# A nanobody against a DUF4398 domain-containing protein

The starting design was a 125-residue nanobody (VHH), modelled with all three CDR loops against a helical surface of a DUF4398 domain-containing protein from Gammaproteobacteria. Every structure and binding effect described here was computed, not measured.

Target sequence: MFNRGFLFSLIFLVSCQMSPPIQEMSDARQAILVAQESGAGNKSTPDIIAAESYLKMAERGLKAGYYSQARNNAIKAKEKALQSLLTLEKIGKEH

Starting design: QVQLQESGGGLVQPGGSLRLSCAASGFSVFIYPVGWFRQAPGKEREFVAASRSVLGRINYADSVKGRFTISTDNAKNTVYLQMNSLNSGDTAVYYCAADLGLLRDLTRLENYDYWGQGTQVTVSS

The predicted pose of the binder on its target:
Amino acid sequence: MFNRGFLFSLIFLVSCQMSPPIQEMSDARQAILVAQESGAGNKSTPDIIAAESYLKMAERGLKAGYYSQARNNAIKAKEKALQSLLTLEKIGKEH
Amino acid sequence: QVQLQESGGGLVQPGGSLRLSCAASGFSVFIYPVGWFRQAPGKEREFVAASRSVLGRINYADSVKGRFTISTDNAKNTVYLQMNSLNSGDTAVYYCAADLGLLRDLTRLENYDYWGQGTQVTVSS
Repeated sequence: MFNRGFLFSLIFLVSCQMSPPIQEMSDARQAILVAQESGAGNKSTPDIIAAESYLKMAERGLKAGYYSQARNNAIKAKEKALQSLLTLEKIGKEH
Repeated sequence: QVQLQESGGGLVQPGGSLRLSCAASGFSVFIYPVGWFRQAPGKEREFVAASRSVLGRINYADSVKGRFTISTDNAKNTVYLQMNSLNSGDTAVYYCAADLGLLRDLTRLENYDYWGQGTQVTVSS
């Protein structure tokens, strides 16, 4: 007869694992798409390059099962893409 | 702190015009979609018009196409709704709303995260 208390403890420990960062990855891809489609990458080339690099790192982390690292890199990718859009907006306001 | 404030509502005769304004703070109306919705007494809130200025994308409800025009003043961070050829079916509280999810369906009210308080438009008989 197996130990039910031990199995419940294992199930509880496993249920505390972090989930894949699906929403953060989707948000990053969408922000990069908007930055590319708007032409912000032409006005803020370093920001869009950084955004794409962070997204690539997030994708690698996701494949390797490093979900906290992948989540952080996806957030940084989105932030860089948004920075490029803010730069595009500032240029438009100055004209 | 994200805020939206509508203005420009009022009483107007059939065939008349009004311009609604949506002054936004805490986010860019250039980057994020802003939508107009309306709610007539006893009816559900319905889509009117929306703009994603950074991509040059505009959507109108069929019932307002050709009569209403959405526009954006990025320097003032304000979105306008020009309403022409008004009729009694346009009587409602008009709300502006912001979608901070970037590439969601602009016509779905559930995709809008922040809402203004509303401004009453009344088309008298």

Numbering runs sequentially along each chain, not by an antibody scheme. In CDR1, Ser28 hydrogen-bonded to target Glu89, Phe30 lay against target Leu88 and Glu89, and Ile31 rested on target Leu85 and Leu86. Leu55 of CDR2 covered target Glu37 and Ser38. In CDR3, Leu102 met target Ala31, while Leu103 lay across target Gln30, Leu33 and Val34 and made a backbone hydrogen bond to that glutamine.

## 1. L55I

Binder Leu55, which sat against target Glu37 and Ser38, became its isomer isoleucine. Compared with the starting design, L55I was predicted to reduce affinity sharply. The mutant could not be placed reliably on the target. Isoleucine is similarly hydrophobic but branches nearer the backbone, so shape probably mattered here.

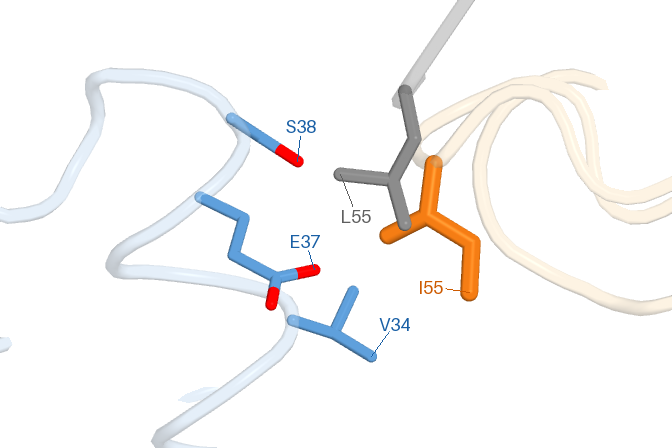
L55I beside target Val34, Glu37 and Ser38, with the old side chain gray, the new one orange and target residues blue. These views use one predicted model apiece and draw its polar contacts as dashes; the text counts only contacts that most of the models share.

## 2. S28R and D99N

Binder Ser28 had hydrogen-bonded to target Glu89, while Asp99 in CDR3 had no lasting target contact. In the S28R/D99N mutant, predicted recognition of the target was better, and both mutations were carried forward. Arg28 formed a salt bridge with target Glu89, despite the nearby positive charge of target Lys93, and Asn99 still had no steady partner. The new charge pair was a plausible cause, but the two mutations were not tested apart.

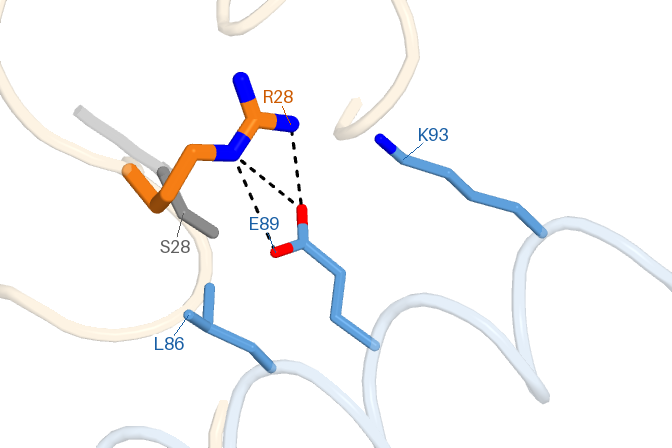
S28R with target Leu86, Glu89 and Lys93.

## 3. R28T and Y32R

Threonine replaced binder Arg28, the partner of target Glu89, and arginine replaced CDR1 Tyr32, which grazed target Lys78 and Leu82. Modelled recognition was far poorer than in the best design so far. The binder adopted a different pose, with Thr28 hydrogen-bonding to target Glu89 and Arg32 forming a salt bridge to it while leaning on target Leu86. Apparently, a salt bridge to this glutamate was not sufficient in itself.

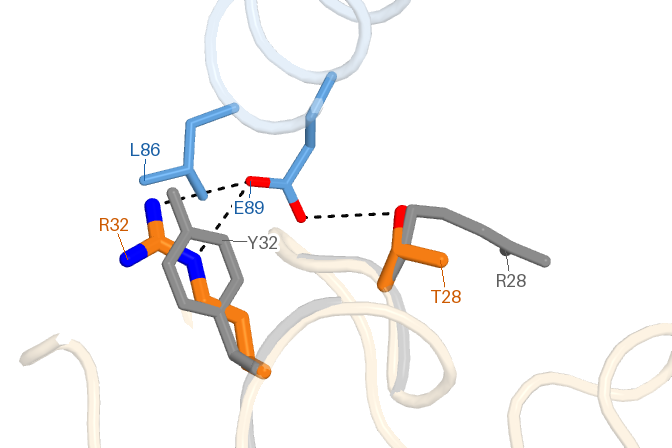
R28T and Y32R near target Leu86 and Glu89, with the old binder superimposed on the new pose.

## 4. L55F

Binder Leu55, by now touching target Val34 as well as Glu37 and Ser38, became phenylalanine. Against the best design so far, the mutant's predicted binding was judged much worse. No dependable arrangement of the complex emerged. The rigid ring may have been too bulky for a site that accommodated leucine.

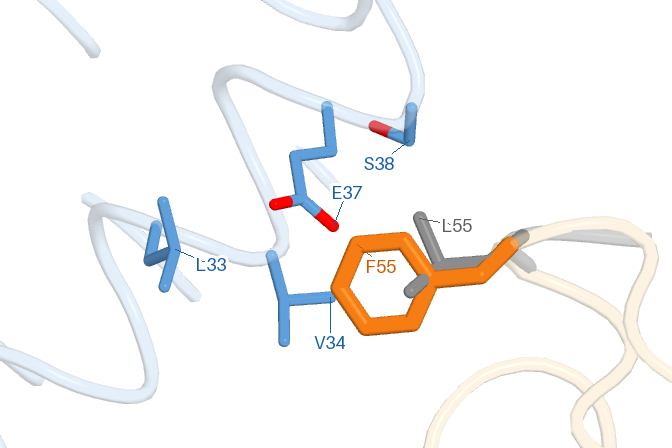
L55F overlaid on the earlier pose, with target Leu33, Val34, Glu37 and Ser38.

## 5. F30H and L103Y

Binder Phe30 had rested on target Leu88 and Glu89, and binder Leu103 on target Gln30, Leu33 and Val34. Where F30H and L103Y were made, computed affinity fell steeply, and the binder's position became uncertain. Both mutations brought polar groups toward partly hydrophobic surfaces, so either could have been responsible.

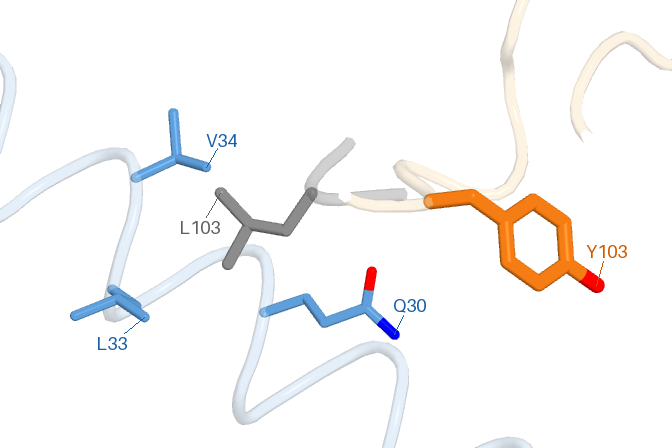
L103Y overlaid on the earlier pose, with target Gln30, Leu33 and Val34.

## 6. F30S

Serine replaced binder Phe30, whose side chain had covered target Leu88 and Glu89. Compared with the best design so far, F30S was predicted to reduce affinity greatly. The model gave no trustworthy binding mode. A small hydroxyl side chain probably could not replace the ring's broad nonpolar contact with the helix.

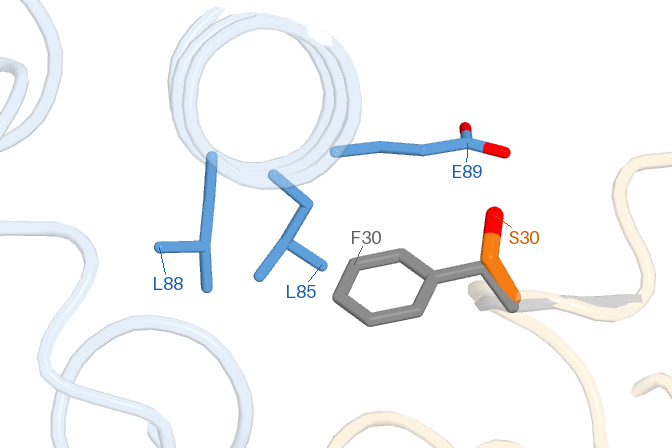
F30S overlaid on the earlier pose, with target Leu85, Leu88 and Glu89.

## 7. G101R

Gly101 in CDR3 had only brushed target Gln30. In the G101R mutant, predicted recognition was better, and the mutation joined S28R and D99N in the best design so far. Arg101 lightly contacted target Gln23, Asp27 and Gln30, while binder Leu103 lost its close fit against target Gln30, Leu33 and Val34. Attraction to the acidic Asp27 may have helped, though these contacts did not clearly explain the gain.

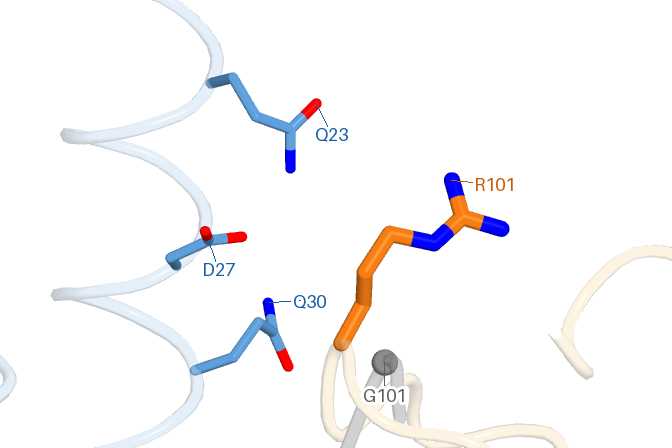
G101R with target Gln23, Asp27 and Gln30.

## 8. Y32N and L103Y

Both binder residues were now peripheral: Tyr32 skimmed target Leu82, and Leu103 skimmed target Gln30. In the Y32N/L103Y mutant, computed recognition was much poorer than in the best design so far. Asn32 made no persistent contact, while Tyr103 lay against target Gln30 and hydrogen-bonded to target Gln23. The contacts left the loss unexplained, though either original residue might have supported its loop's shape.

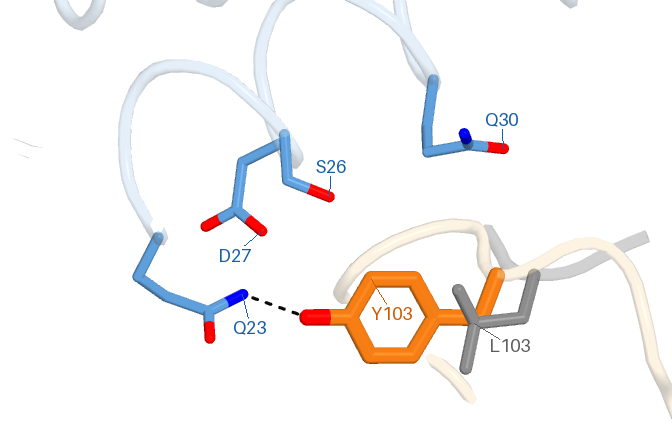
L103Y with target Gln23, Ser26, Asp27 and Gln30.

## 9. F30M and L55R

Methionine replaced binder Phe30, which met target Leu88 and Glu89, and arginine replaced binder Leu55, which met target Val34, Glu37 and Ser38. Set against the best design so far, modelled binding was judged far worse. The mutant's placement was unreliable. Trading a ring for a flexible chain and a leucine for a charged one may have loosened both contact patches.

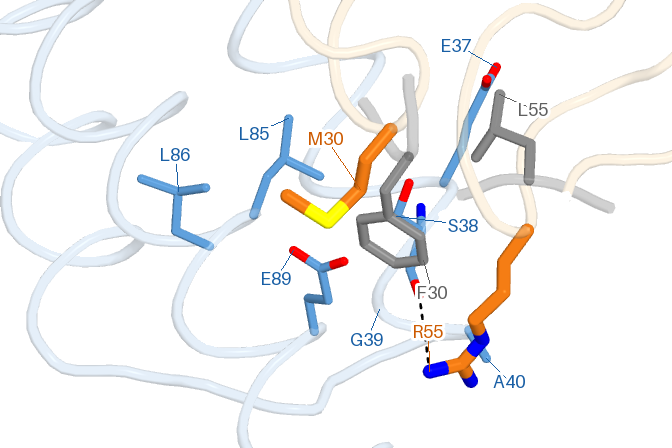
L55R and F30M with target residues including Glu37, Ser38, Leu85 and Glu89.

## 10. L55R

Here only binder Leu55 changed, over target Val34, Glu37 and Ser38. With L55R, predicted affinity dropped steeply. Arg55 kept contact with target Val34 and Glu37 and even formed a salt bridge with the latter, but no longer rested on target Ser38. The charge pair seemingly could not make up for leucine's fit.

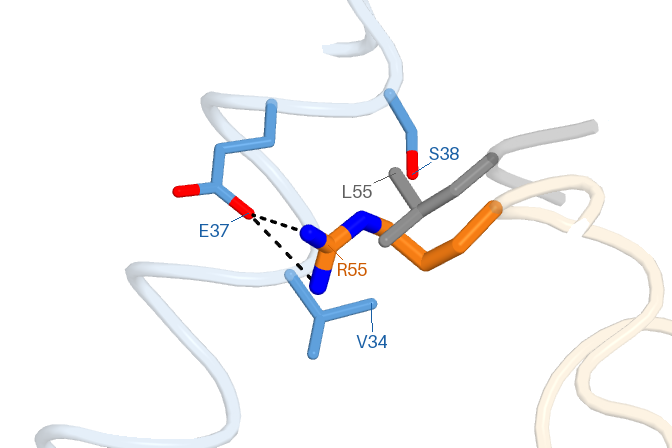
L55R with target Val34, Glu37 and Ser38.

## 11. R104S

Arg104 in CDR3 formed a salt bridge with target Glu37 in the best design so far. Compared with that design, R104S was predicted to reduce affinity. Ser104 had no steady contact, although binder Arg101 gained a salt bridge to target Asp27 and settled against target Gln23 with a hydrogen bond. Those gains apparently did not repay the lost bridge.

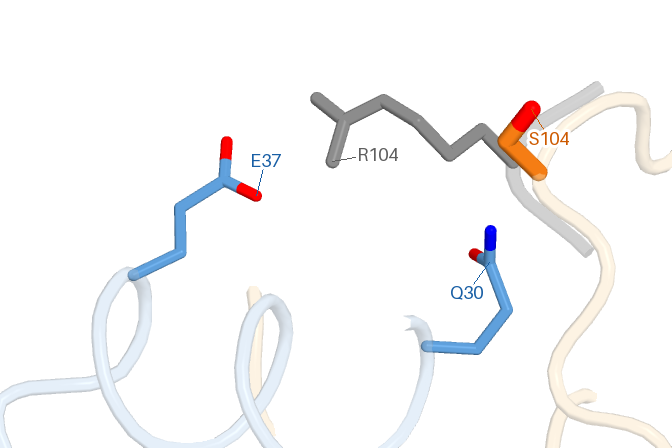
R104S with target Gln30 and Glu37.

## 12. I31L and L102M

Binder Ile31 had sat on target Leu85 and Leu86, and binder Leu102 on target Gln30, Ala31 and Val34. In the I31L/L102M mutant, predicted recognition was far poorer. Leu31 kept the same partners, Met102 exchanged target Gln30 for Leu82, and binder Phe30 lost its hold on target Leu88. Both mutations preserved hydrophobic character, which suggested a problem of shape, but their separate effects were unknown.

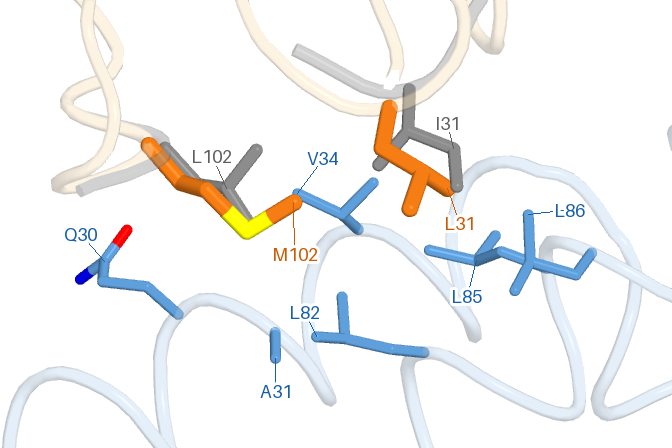
L102M and I31L with target Gln30, Ala31, Val34, Leu82, Leu85 and Leu86.

## 13. L102V

Binder Leu102, nestled against target Gln30, Ala31 and Val34, was shortened to valine. Modelled recognition was poorer than in the best design so far. Val102 retained target Gln30 and Val34 but lost Ala31. Leucine's extra length probably let it fill the space above that small alanine.

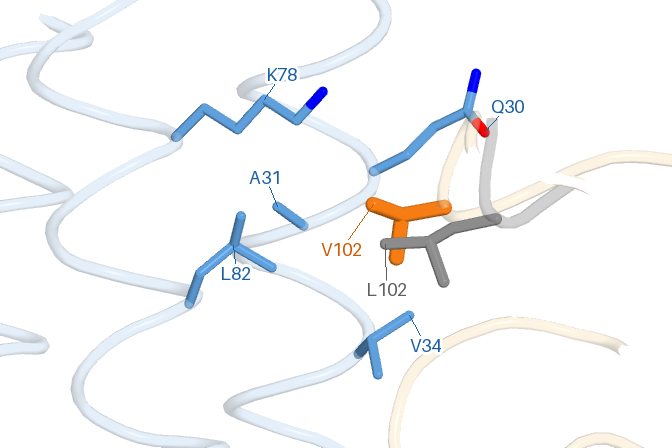
L102V with target Gln30, Ala31, Val34, Lys78 and Leu82.

## 14. R28T and L103V

Binder Arg28 had paired with target Glu89, while binder Leu103 made only glancing contact with target Gln30. When the R28T/L103V mutant was compared with the best design so far, its computed binding was judged much worse. Thr28 offered Glu89 a hydrogen bond, Val103 remained marginal, and binder Phe30 came away from target Leu88. Losing the salt bridge may have contributed, though this mutant did not isolate it.

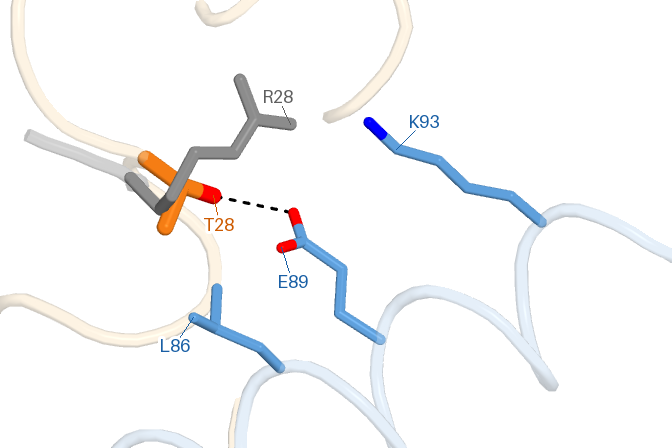
R28T with target Leu86, Glu89 and Lys93.

## 15. F30H and R104K

Binder Phe30 had lain against target Leu88 and Glu89, and binder Arg104 had bridged to target Glu37. Where F30H and R104K were made, predicted affinity plunged, and no convincing complex was found. Histidine keeps a ring and lysine a positive charge, but the former's polarity or the latter's shorter reach could have spoiled the fit.

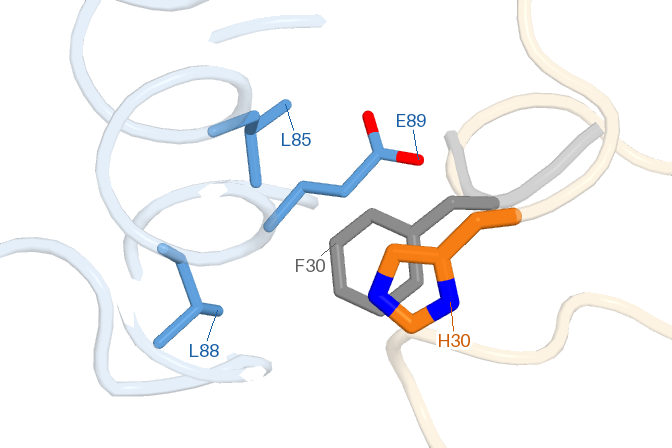
F30H overlaid on the earlier pose, with target Leu85, Leu88 and Glu89.

## 16. R28G and L103F

Glycine replaced binder Arg28, which paired with target Glu89, and phenylalanine replaced binder Leu103, which just reached target Gln30. Together they were predicted to leave affinity far below that of the best design so far. The binding geometry was unresolved. The missing charge, a floppier CDR1 or added bulk in CDR3 were all possible causes.

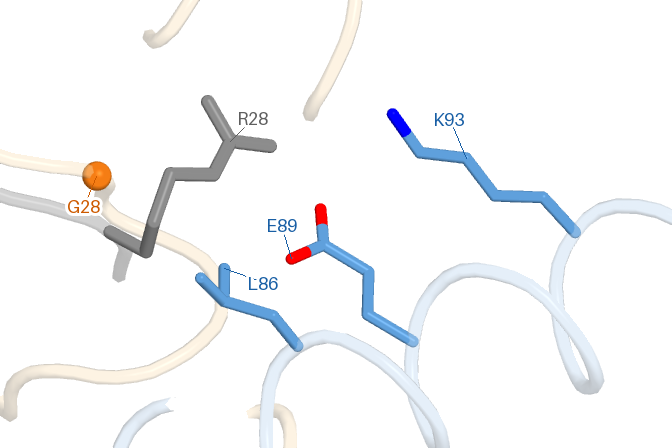
R28G with target Leu86, Glu89 and Lys93.

## 17. F30I

Binder Phe30, against target Leu88 and Glu89, became the nonpolar, branched isoleucine. In this mutant, computed recognition was much poorer, and the binder could not be positioned with confidence. Taken with F30S, this suggested that the site depended on the ring's size and flat shape as well as its hydrophobicity.

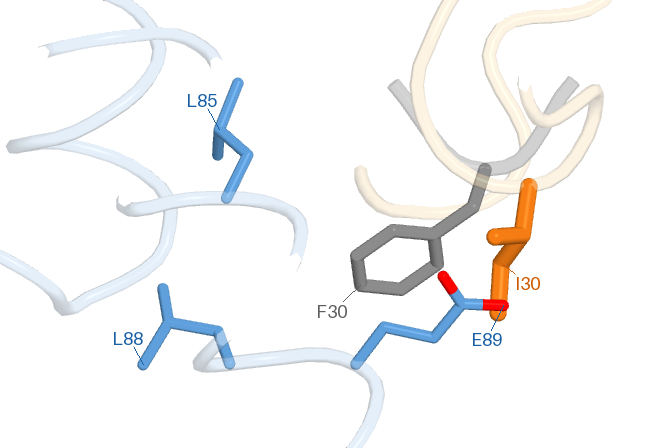
F30I overlaid on the earlier pose, with target Leu85, Leu88 and Glu89.

## 18. L55E

Glutamate replaced binder Leu55 over target Val34, Glu37 and Ser38. Predicted recognition was far poorer than in the best design so far, and no credible pose resulted. Repulsion from target Glu37 was plausible, but since nonpolar and positive replacements had also fared badly, the loss of leucine's shape was the likelier common cause.

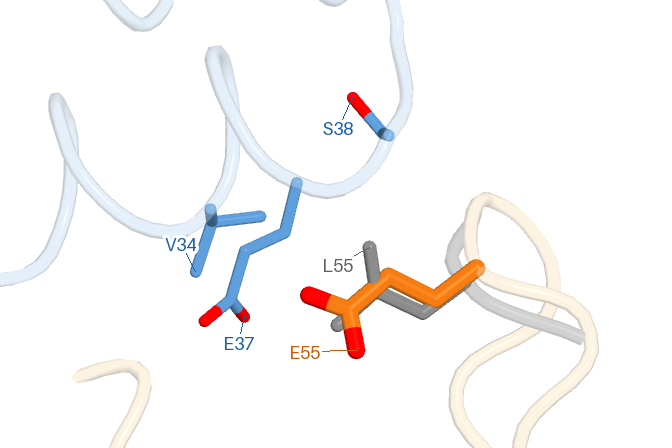
L55E with target Val34, Glu37 and Ser38.

## 19. R52Q

Arg52 in CDR2, which had faint contact with target Val34, became glutamine. Against the best design so far, the mutant's predicted binding was judged better, and R52Q was kept. Gln52 touched Val34 just as lightly, so the contacts did not explain the gain. Removing a charge beside a hydrophobic patch may have made that surface easier to bury.

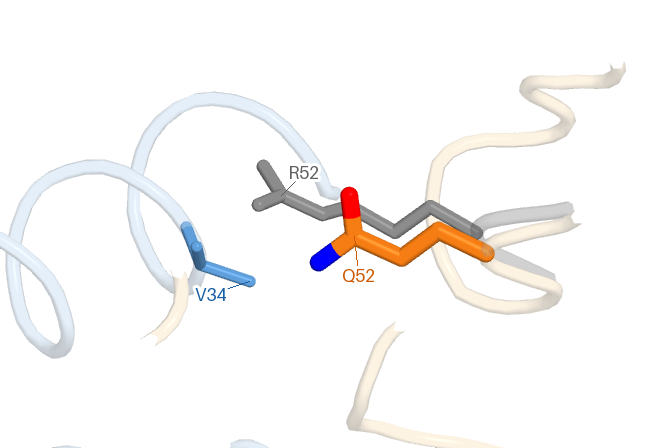
R52Q with target Val34.

## The final design and what the target wants

The best design overall carried S28R, R52Q, D99N and G101R. It was predicted to bind far better than the start, with a confidently modelled interface.

Final design: QVQLQESGGGLVQPGGSLRLSCAASGFRVFIYPVGWFRQAPGKEREFVAASQSVLGRINYADSVKGRFTISTDNAKNTVYLQMNSLNSGDTAVYYCAANLRLLRDLTRLENYDYWGQGTQVTVSS

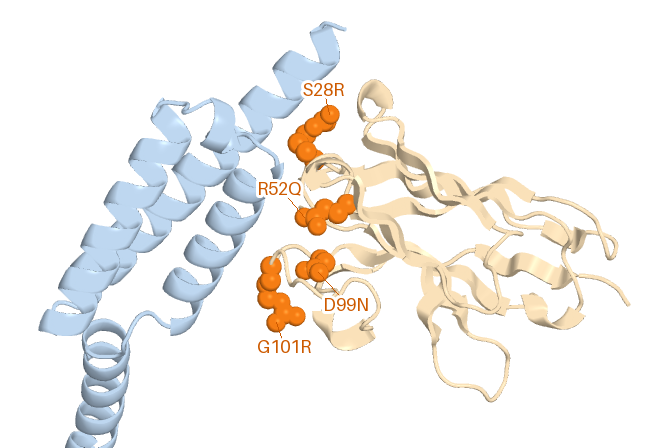
The whole final complex, with the target pale blue, the binder pale orange and the side chains that differ from the start as orange spheres.

The predictions favored closely fitted nonpolar side chains on the binder: phenylalanine at 30 against target Leu88 and Glu89, leucine at 55 over target Val34, Glu37 and Ser38, and leucine at 102 against target Gln30, Ala31 and Val34. Binder Ile31 covered target Leu85 and Leu86, though it was never changed alone. Around these, the predictions favored arginines at 28 and 104, paired with target Glu89 and Glu37 respectively, although Arg28 arrived together with Asn99. Arginine at 101, near target Asp27, and neutral glutamine at 52 were also preferred, for less certain reasons.

The predictions argued against replacing binder Phe30 or Leu55, even with other hydrophobic residues, and against shortening Leu102 or giving up the Arg104 salt bridge. Mutations at binder positions 32 and 103 appeared only in pairs that fared badly, so their own effects remained open. An extra salt bridge was not worth making when it displaced the well-fitted Leu55.